Designing a minibinder against a bacterial carboxymuconolactone decarboxylase-like protein

The target is a bacterial carboxymuconolactone decarboxylase-like domain-containing protein.

Target sequence: MSRIPVLTLDTATPAQVEIFEKTTAKFGKNPLLMSAMTNSPAMMNSYLTLFQNLSEGRFDKKLARKIGLAIGEENGCEYCISLLAAIARLQKLTDEDIELARHGKSTDPKEEALLTFVLLLVRHKGDLTNAEVQAVKDAGWTDEDVSEVFGHLILNFLTNYFWKVARTDIDFPVLRLFDQSKIARGNA

Starting binder sequence: NVDLEDMSPEELMELVEELQERIEKNGLEYMLEHLVLVYNQAESKFGDTDEGKEVLDKIREVAEKIQ

Structure prediction before any mutation:
Amino acid sequence: MSRIPVLTLDTATPAQVEIFEKTTAKFGKNPLLMSAMTNSPAMMNSYLTLFQNLSEGRFDKKLARKIGLAIGEENGCEYCISLLAAIARLQKLTDEDIELARHGKSTDPKEEALLTFVLLLVRHKGDLTNAEVQAVKDAGWTDEDVSEVFGHLILNFLTNYFWKVARTDIDFPVLRLFDQSKIARGNA
Amino acid sequence: NVDLEDMSPEELMELVEELQERIEKNGLEYMLEHLVLVYNQAESKFGDTDEGKEVLDKIREVAEKIQ
Repeated sequence: MSRIPVLTLDTATPAQVEIFEKTTAKFGKNPLLMSAMTNSPAMMNSYLTLFQNLSEGRFDKKLARKIGLAIGEENGCEYCISLLAAIARLQKLTDEDIELARHGKSTDPKEEALLTFVLLLVRHKGDLTNAEVQAVKDAGWTDEDVSEVFGHLILNFLTNYFWKVARTDIDFPVLRLFDQSKIARGNA
Repeated sequence: NVDLEDMSPEELMELVEELQERIEKNGLEYMLEHLVLVYNQAESKFGDTDEGKEVLDKIREVAEKIQ
């Protein structure tokens, strides 16, 4: 069972109903994580706004999926990697593209340098060496590109960390983490 | 509201067209998540039928156009 309620319309406050009306189609249902995130209208609206703004940014859709897959795998969000892989397949990423991205790799060396930079940010909490920062620039990523990575970092941390607390069911074809120790730090 | 699990292929196609319109008119790219839900339902229940395959093809077409 989810540790944060998956909302339904019959228990929703007026502000939560407004989110549902904004986000649902005629079938009256959202993805399970999105429904749980709606417990806070302020947080849910912030997520939707950030997602939309970044979709209009520097990184095309395929690269945005790869960034999210790398972050989600590292943070241990099986919901997030399952959803992102499903979107990626609809957007014509191959299974190889998806598996590489989940390891922070790519067939494109310039993309791989960006994914390396992203994973270093996650692992070191932003505390990168001069050489690590220079490496992503040497690969041809501009200051604008590098700056925008932080938007994608936060977008993915928001959903990754929320799911790790909420533990909603996964309503997409399930991918298991390569390293299962990342799913949970242990039981109480 | 009609439960996604109870929708016919025709109803799923209408839903995909609604989602396409909302994405294209309002720039609601996050609705890719809803397209995935519809895709999974159509594939699971109707993936071997001509009508279900039409729904799946439409979803792929819509998802491919989204930047």

All structures here are modeled, and every effect on binding is a prediction rather than a measurement.

What happens if the starting binder takes L4->E and L37->F together? The result is a large predicted loss. Both leucines, one in the opening loop and one in helix 2, lie against target F27. Neither replacement does: the glutamate turns to target K29, and the phenylalanine also loses target F172. Reduced hydrophobic contact may be the cost, though neither change is tested alone.

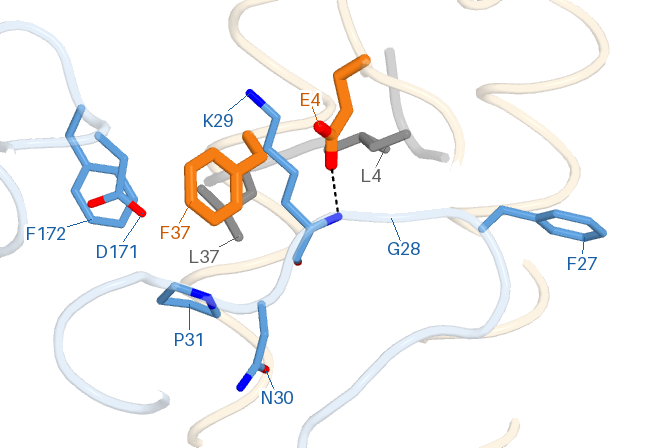
L4->E and L37->F near target F27, K29 and F172, with old side chains gray, new ones orange and target residues blue. Here and below, any dashes link polar atoms that lie close in one sampled model; the description keeps to bonds found in a majority of the models.

Would M7->F and I66->F suit the loops at the binder's ends? This variant is expected to be a much weaker binder than the start. Originally, M7 touches target F27 and the backbone of I66 hydrogen-bonds to target K61. The variant cannot be placed reliably on the target, so the cause stays open.

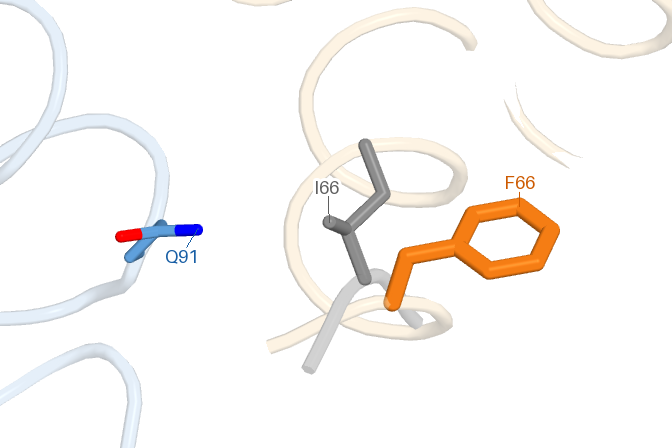
I66->F near target Q91, with the variant overlaid on the earlier pose.

What does E29->Q do in helix 2? Predicted binding is about the same, and the start remains the running best. Glutamine gives up contact with target F51 and a hydrogen bond to target S55, while its backbone bonds to target Q52. The negative charge seems dispensable.

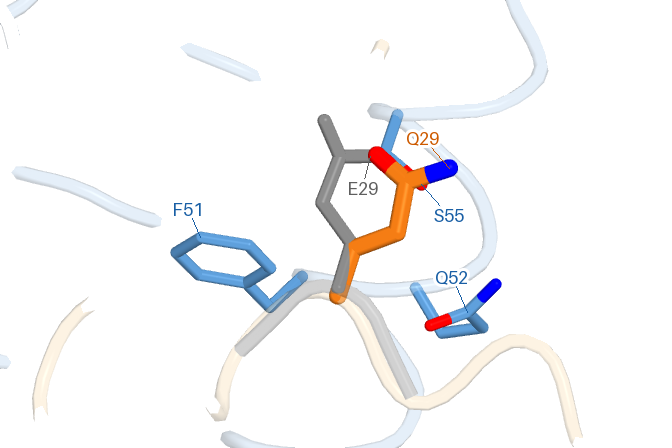
E29->Q beside target F51, Q52 and S55.

How about E29->Y with V36->F, both in helix 2? The pair is computed to be strongly unfavorable. Binder E29 sits against target F51 and S55, and binder V36 among target A86, I87 and F172. Aromatic rings may crowd these sites, but no dependable pose emerges to confirm it.

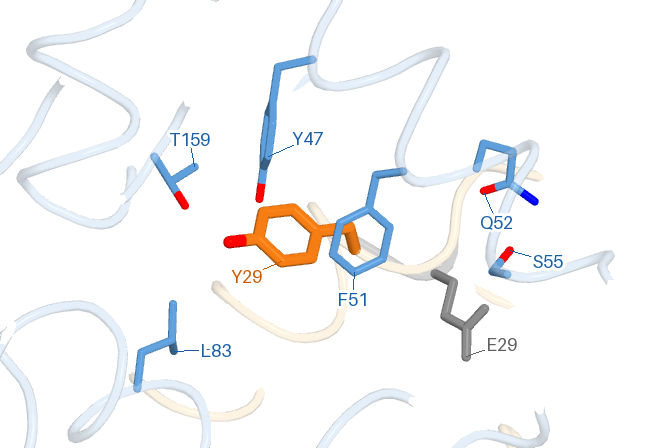
E29->Y near target Y47, F51 and S55, superimposed on the earlier pose.

And E29->L with Q67->R? This is a poorer predicted binder than the start. Leucine loses target F51 and the hydrogen bond to target S55, while the terminal arginine bonds to the target backbone at S55 and G57. Glutamine at position 29 sheds the same contacts harmlessly, so those losses alone do not explain the result.

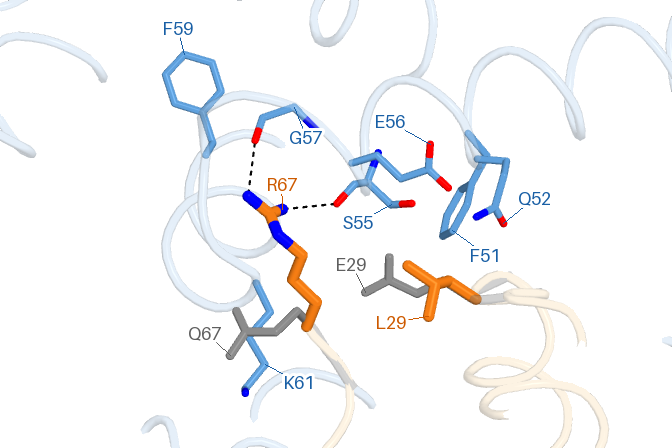
E29->L and Q67->R around target F51, S55, E56 and G57.

What follows from R22->N in helix 1? A large predicted loss follows. The arginine hydrogen-bonds to the target backbone at K22 and T24, and without it the model finds no convincing placement. Asparagine is probably too short to reach those backbone oxygens.

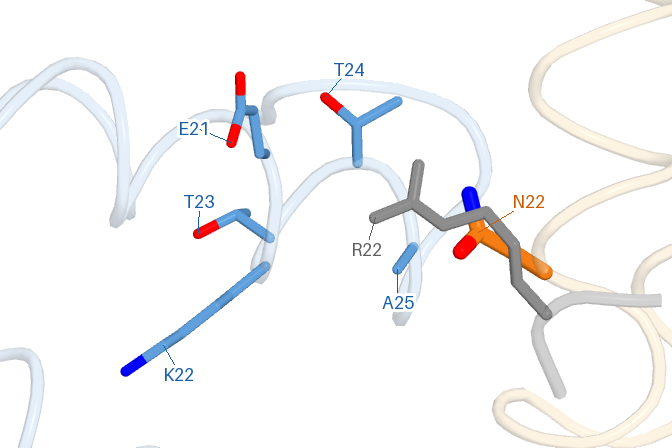
R22->N near target K22, T23 and T24.

Does L28->A, in the loop before helix 2, make a difference? It gives a predicted gain and becomes the running best. Both side chains merely graze target Q52, so the contacts offer no explanation.

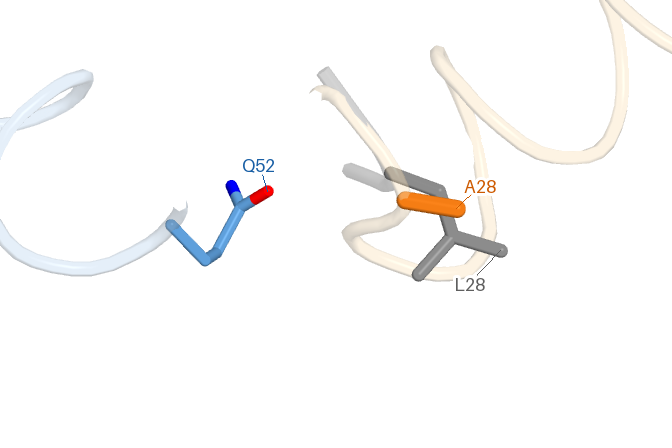
L28->A next to target Q52.

With A28 carried forward, how does E33->M fare in helix 2? It is computed to be roughly neutral and is not kept. Glutamate hydrogen-bonds to target Y47 and touches target L83, whereas methionine nestles against target M34, Y47, F51 and L83. The added packing may simply offset the lost bond.

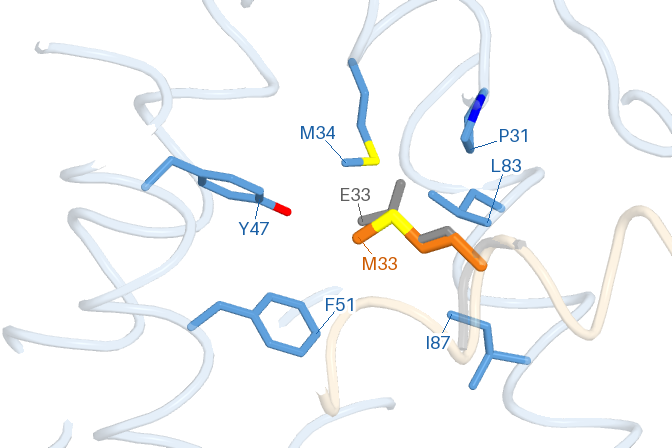
E33->M among target M34, Y47, F51 and L83.

What if L15->A in helix 1 accompanies E29->Q? The variant is a better predicted binder, and both changes are kept. Where L15 only brushes target A25, alanine meets target F27, as does binder V38. Binder Q29 stays against target F51 and S55, and binder M31 gains target T23. A smaller residue may let the helices settle closer, but L15->A is never isolated.

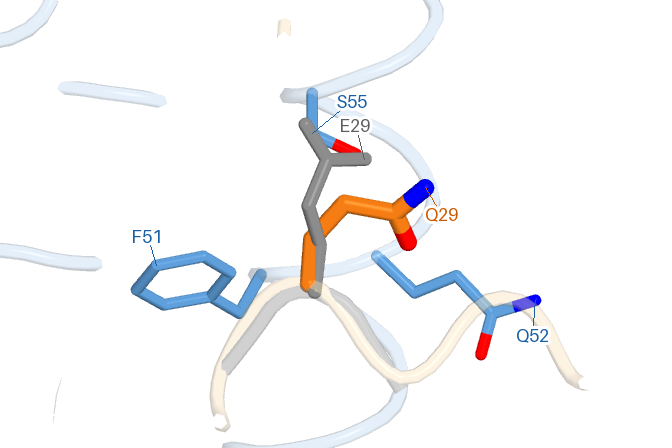
E29->Q with target F51, Q52 and S55.

How do L19->M in helix 1 and L37->P in helix 2 compare with this running best? They make a far poorer predicted binder. L19 normally touches target A25, and L37 covers target P31, D171 and F172. The variant has no trustworthy pose. Proline lacks the backbone hydrogen a helix needs, making it a suspect, although methionine could contribute.

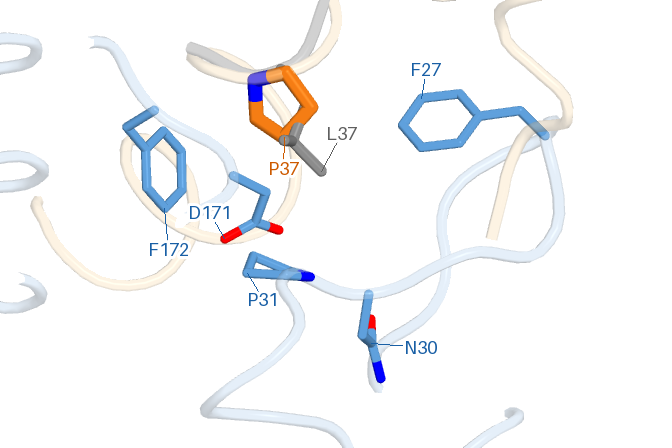
L37->P near target P31, D171 and F172, laid over the earlier pose.

What comes of Q67->N at the binder's tip? Predicted binding hardly moves, so glutamine stays. Asparagine preserves contact with target D60 and adds a hydrogen bond to the backbone of target K61. At a potentially mobile chain end, such a bond may be worth little.

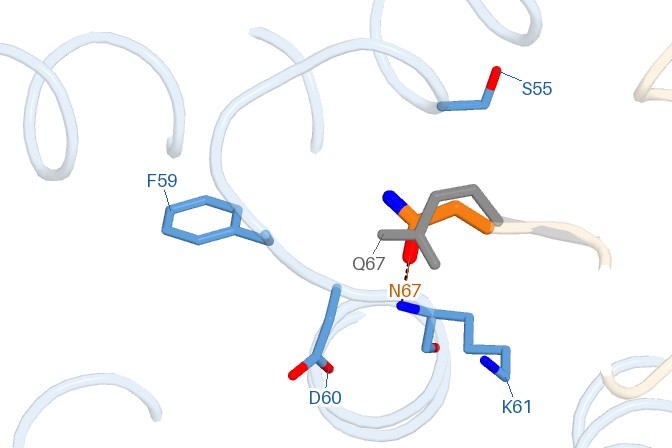
Q67->N beside target D60 and K61.

How does helix 2 respond to L32->D? The change is computed to be highly unfavorable. Aspartate still touches target I87 and forms a salt bridge with target R65, but binder Y30, E33 and N40 lose their respective interactions with target F51, Y47 and P173. A charge beside hydrophobic I87 plausibly costs more than the bridge returns and disturbs the helix's fit.

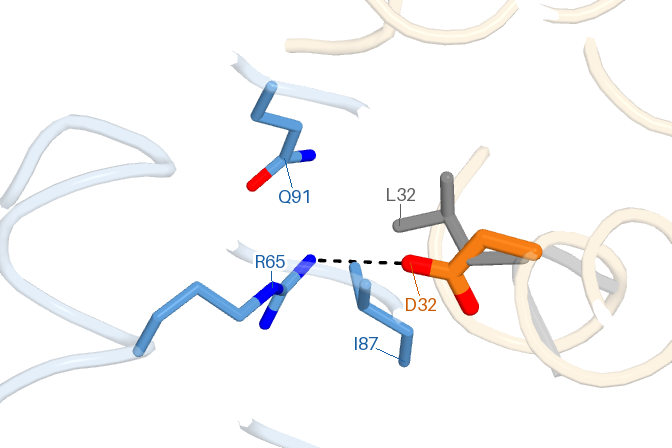
L32->D near target R65, I87 and Q91.

What about E5->W in the opening loop? The prediction is essentially unchanged, and the change is left behind. Neither residue holds a consistent contact with the target, so the large ring apparently has nothing to rest on.

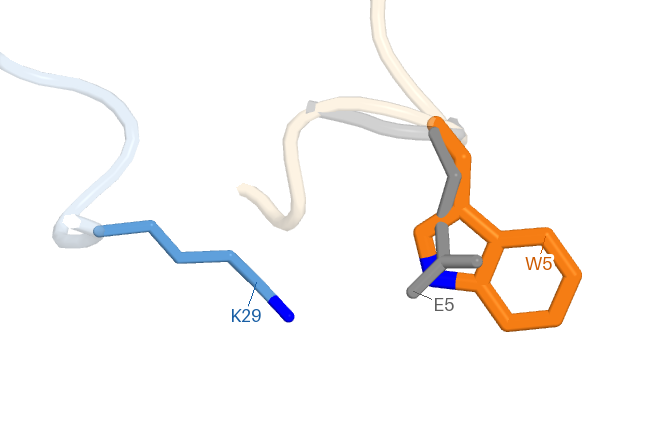
E5->W with target K29.

Where does L37->R lead? This variant is expected to be a much weaker binder. Arginine retains target P31 and F172, trades target D171 for F27, and bonds to the backbone of target K29. Meanwhile, binder E18 and L19 leave target A25, and E18 loses its bond to the target's K26 backbone. Accommodating a long, charged residue here seems to unseat helix 1.

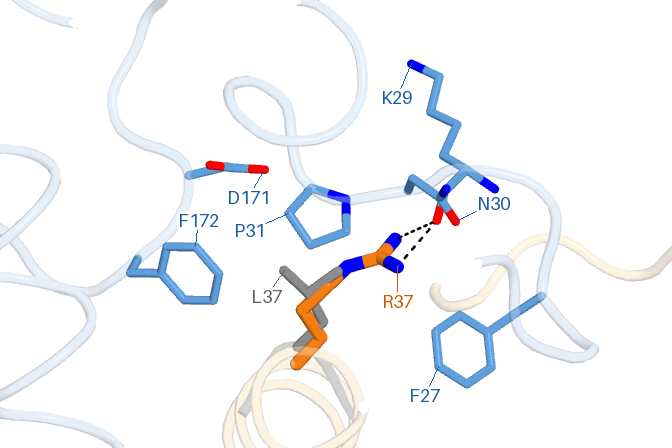
L37->R among target F27, K29, P31 and F172.

What is the effect of E33->Q in helix 2 with E64->Q in helix 3? The pair is computed to be favorable and joins the running best. Binder Q33 keeps the hydrogen bond to target Y47 while adding target P31 and M34. Binder Q64 surrenders a salt bridge with target K92 but bonds to the backbone of target L90. A neutral amide may suit the hydrophobic surroundings of position 33 while preserving the bond methionine lacks, though either change could supply the gain.

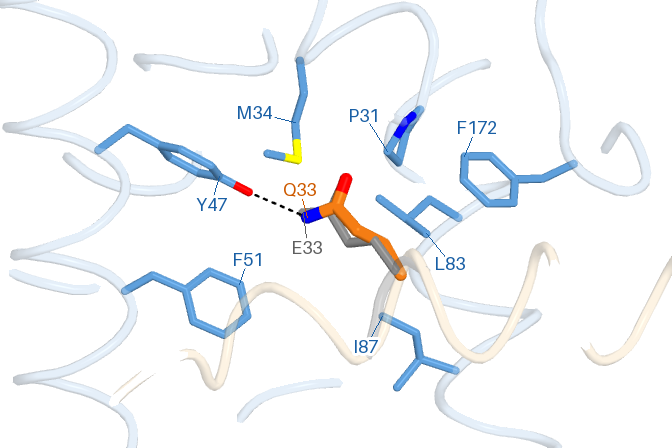
E33->Q among target P31, M34, Y47 and L83.

How does Y30->I play out in helix 2? It brings a predicted loss. Tyrosine spans target T23, M34, L48 and F51, and isoleucine exchanges T23 for target Y47. Binder Q29 also loses target F51 and Q52, and binder A15 loses target F27. The broad ring probably fills this surface better than a short, branched chain.

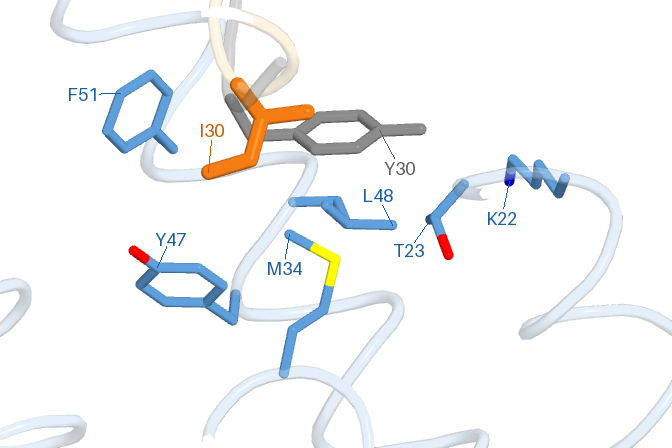
Y30->I near target T23, M34, L48 and F51.

What does I66->A do in the closing loop? The variant is expected to be a stronger binder and becomes the running best. Isoleucine only skims target K61 and Q91, whereas the alanine's backbone hydrogen-bonds to K61. Less bulk may let the tail approach, which fits the earlier I66->F result, though that variant carries a second change.

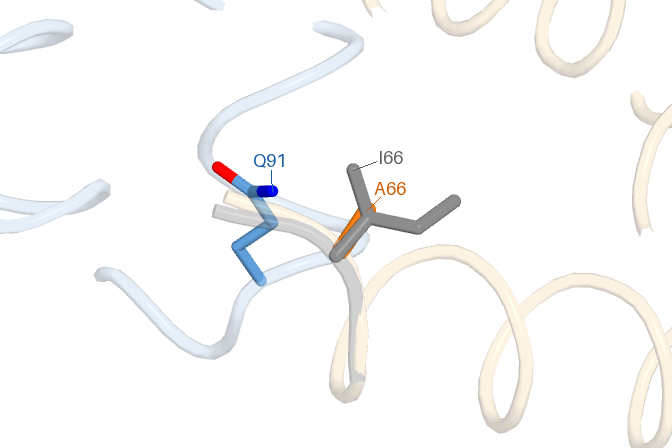
I66->A beside target Q91.

And A63->W in helix 3? The predicted loss is large, so alanine stays. Tryptophan still touches target L90 but forfeits the backbone hydrogen bond to target Q91. Binder I59 loses target L90, binder Q33 loses target M34, and binder A28 loses its bond to target Q52, suggesting that the ring wedges the proteins apart.

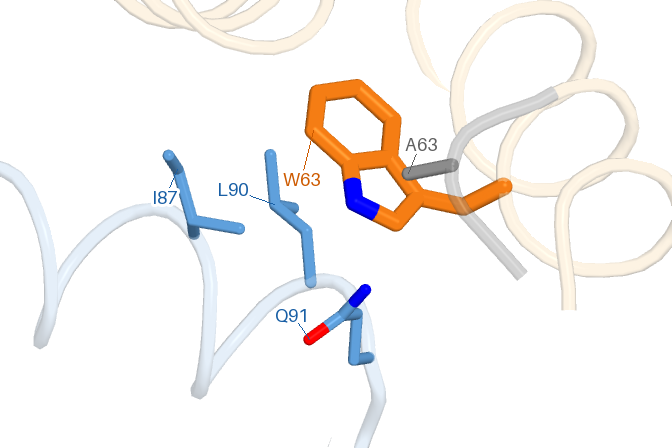
A63->W near target I87, L90 and Q91.

The best design overall carries L15->A, L28->A, E29->Q, E33->Q, E64->Q and I66->A. It is a far better predicted binder than the start, with a confidently modeled interface.

Final binder sequence: NVDLEDMSPEELMEAVEELQERIEKNGAQYMLQHLVLVYNQAESKFGDTDEGKEVLDKIREVAQKAQ

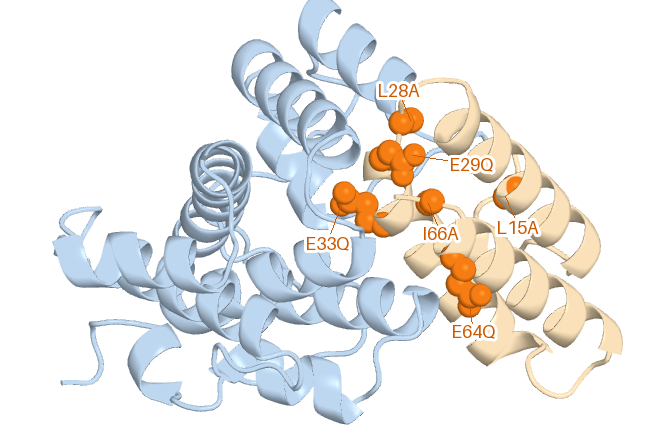
The final complex, with the target pale blue, the binder pale orange and side chains that differ from the start as orange spheres.

What, then, does this target want? The predictions favor a largely uncharged face on binder helix 2: aromatic Y30 against target T23, M34, L48 and F51, aliphatic L32 and V36 against target I87, and L37 against target P31 and F172. Around that face they favor polar groups with enough reach, with binder R22 bonding to the target backbone and binder Q33 to target Y47. Binder H34 bonds to target T23 and N30 but is never varied. Nonpolar binder residues at 4, 7, 15 and 38 gather around target F27.

Elsewhere on the binder, the predictions favor small alanines at 28, 63 and 66. Alanine at 15 and glutamines at 29, 33 and 64 show gains only as parts of pairs. The predictions argue against charge at 32 or 37, shorter side chains at 22 or 30, bulk at 63 and, less certainly, proline in helix 2 or aromatic rings at 29, 36, 37 and 66. A new hydrogen bond or salt bridge counts for little in these models when the rest of the interface loosens around it.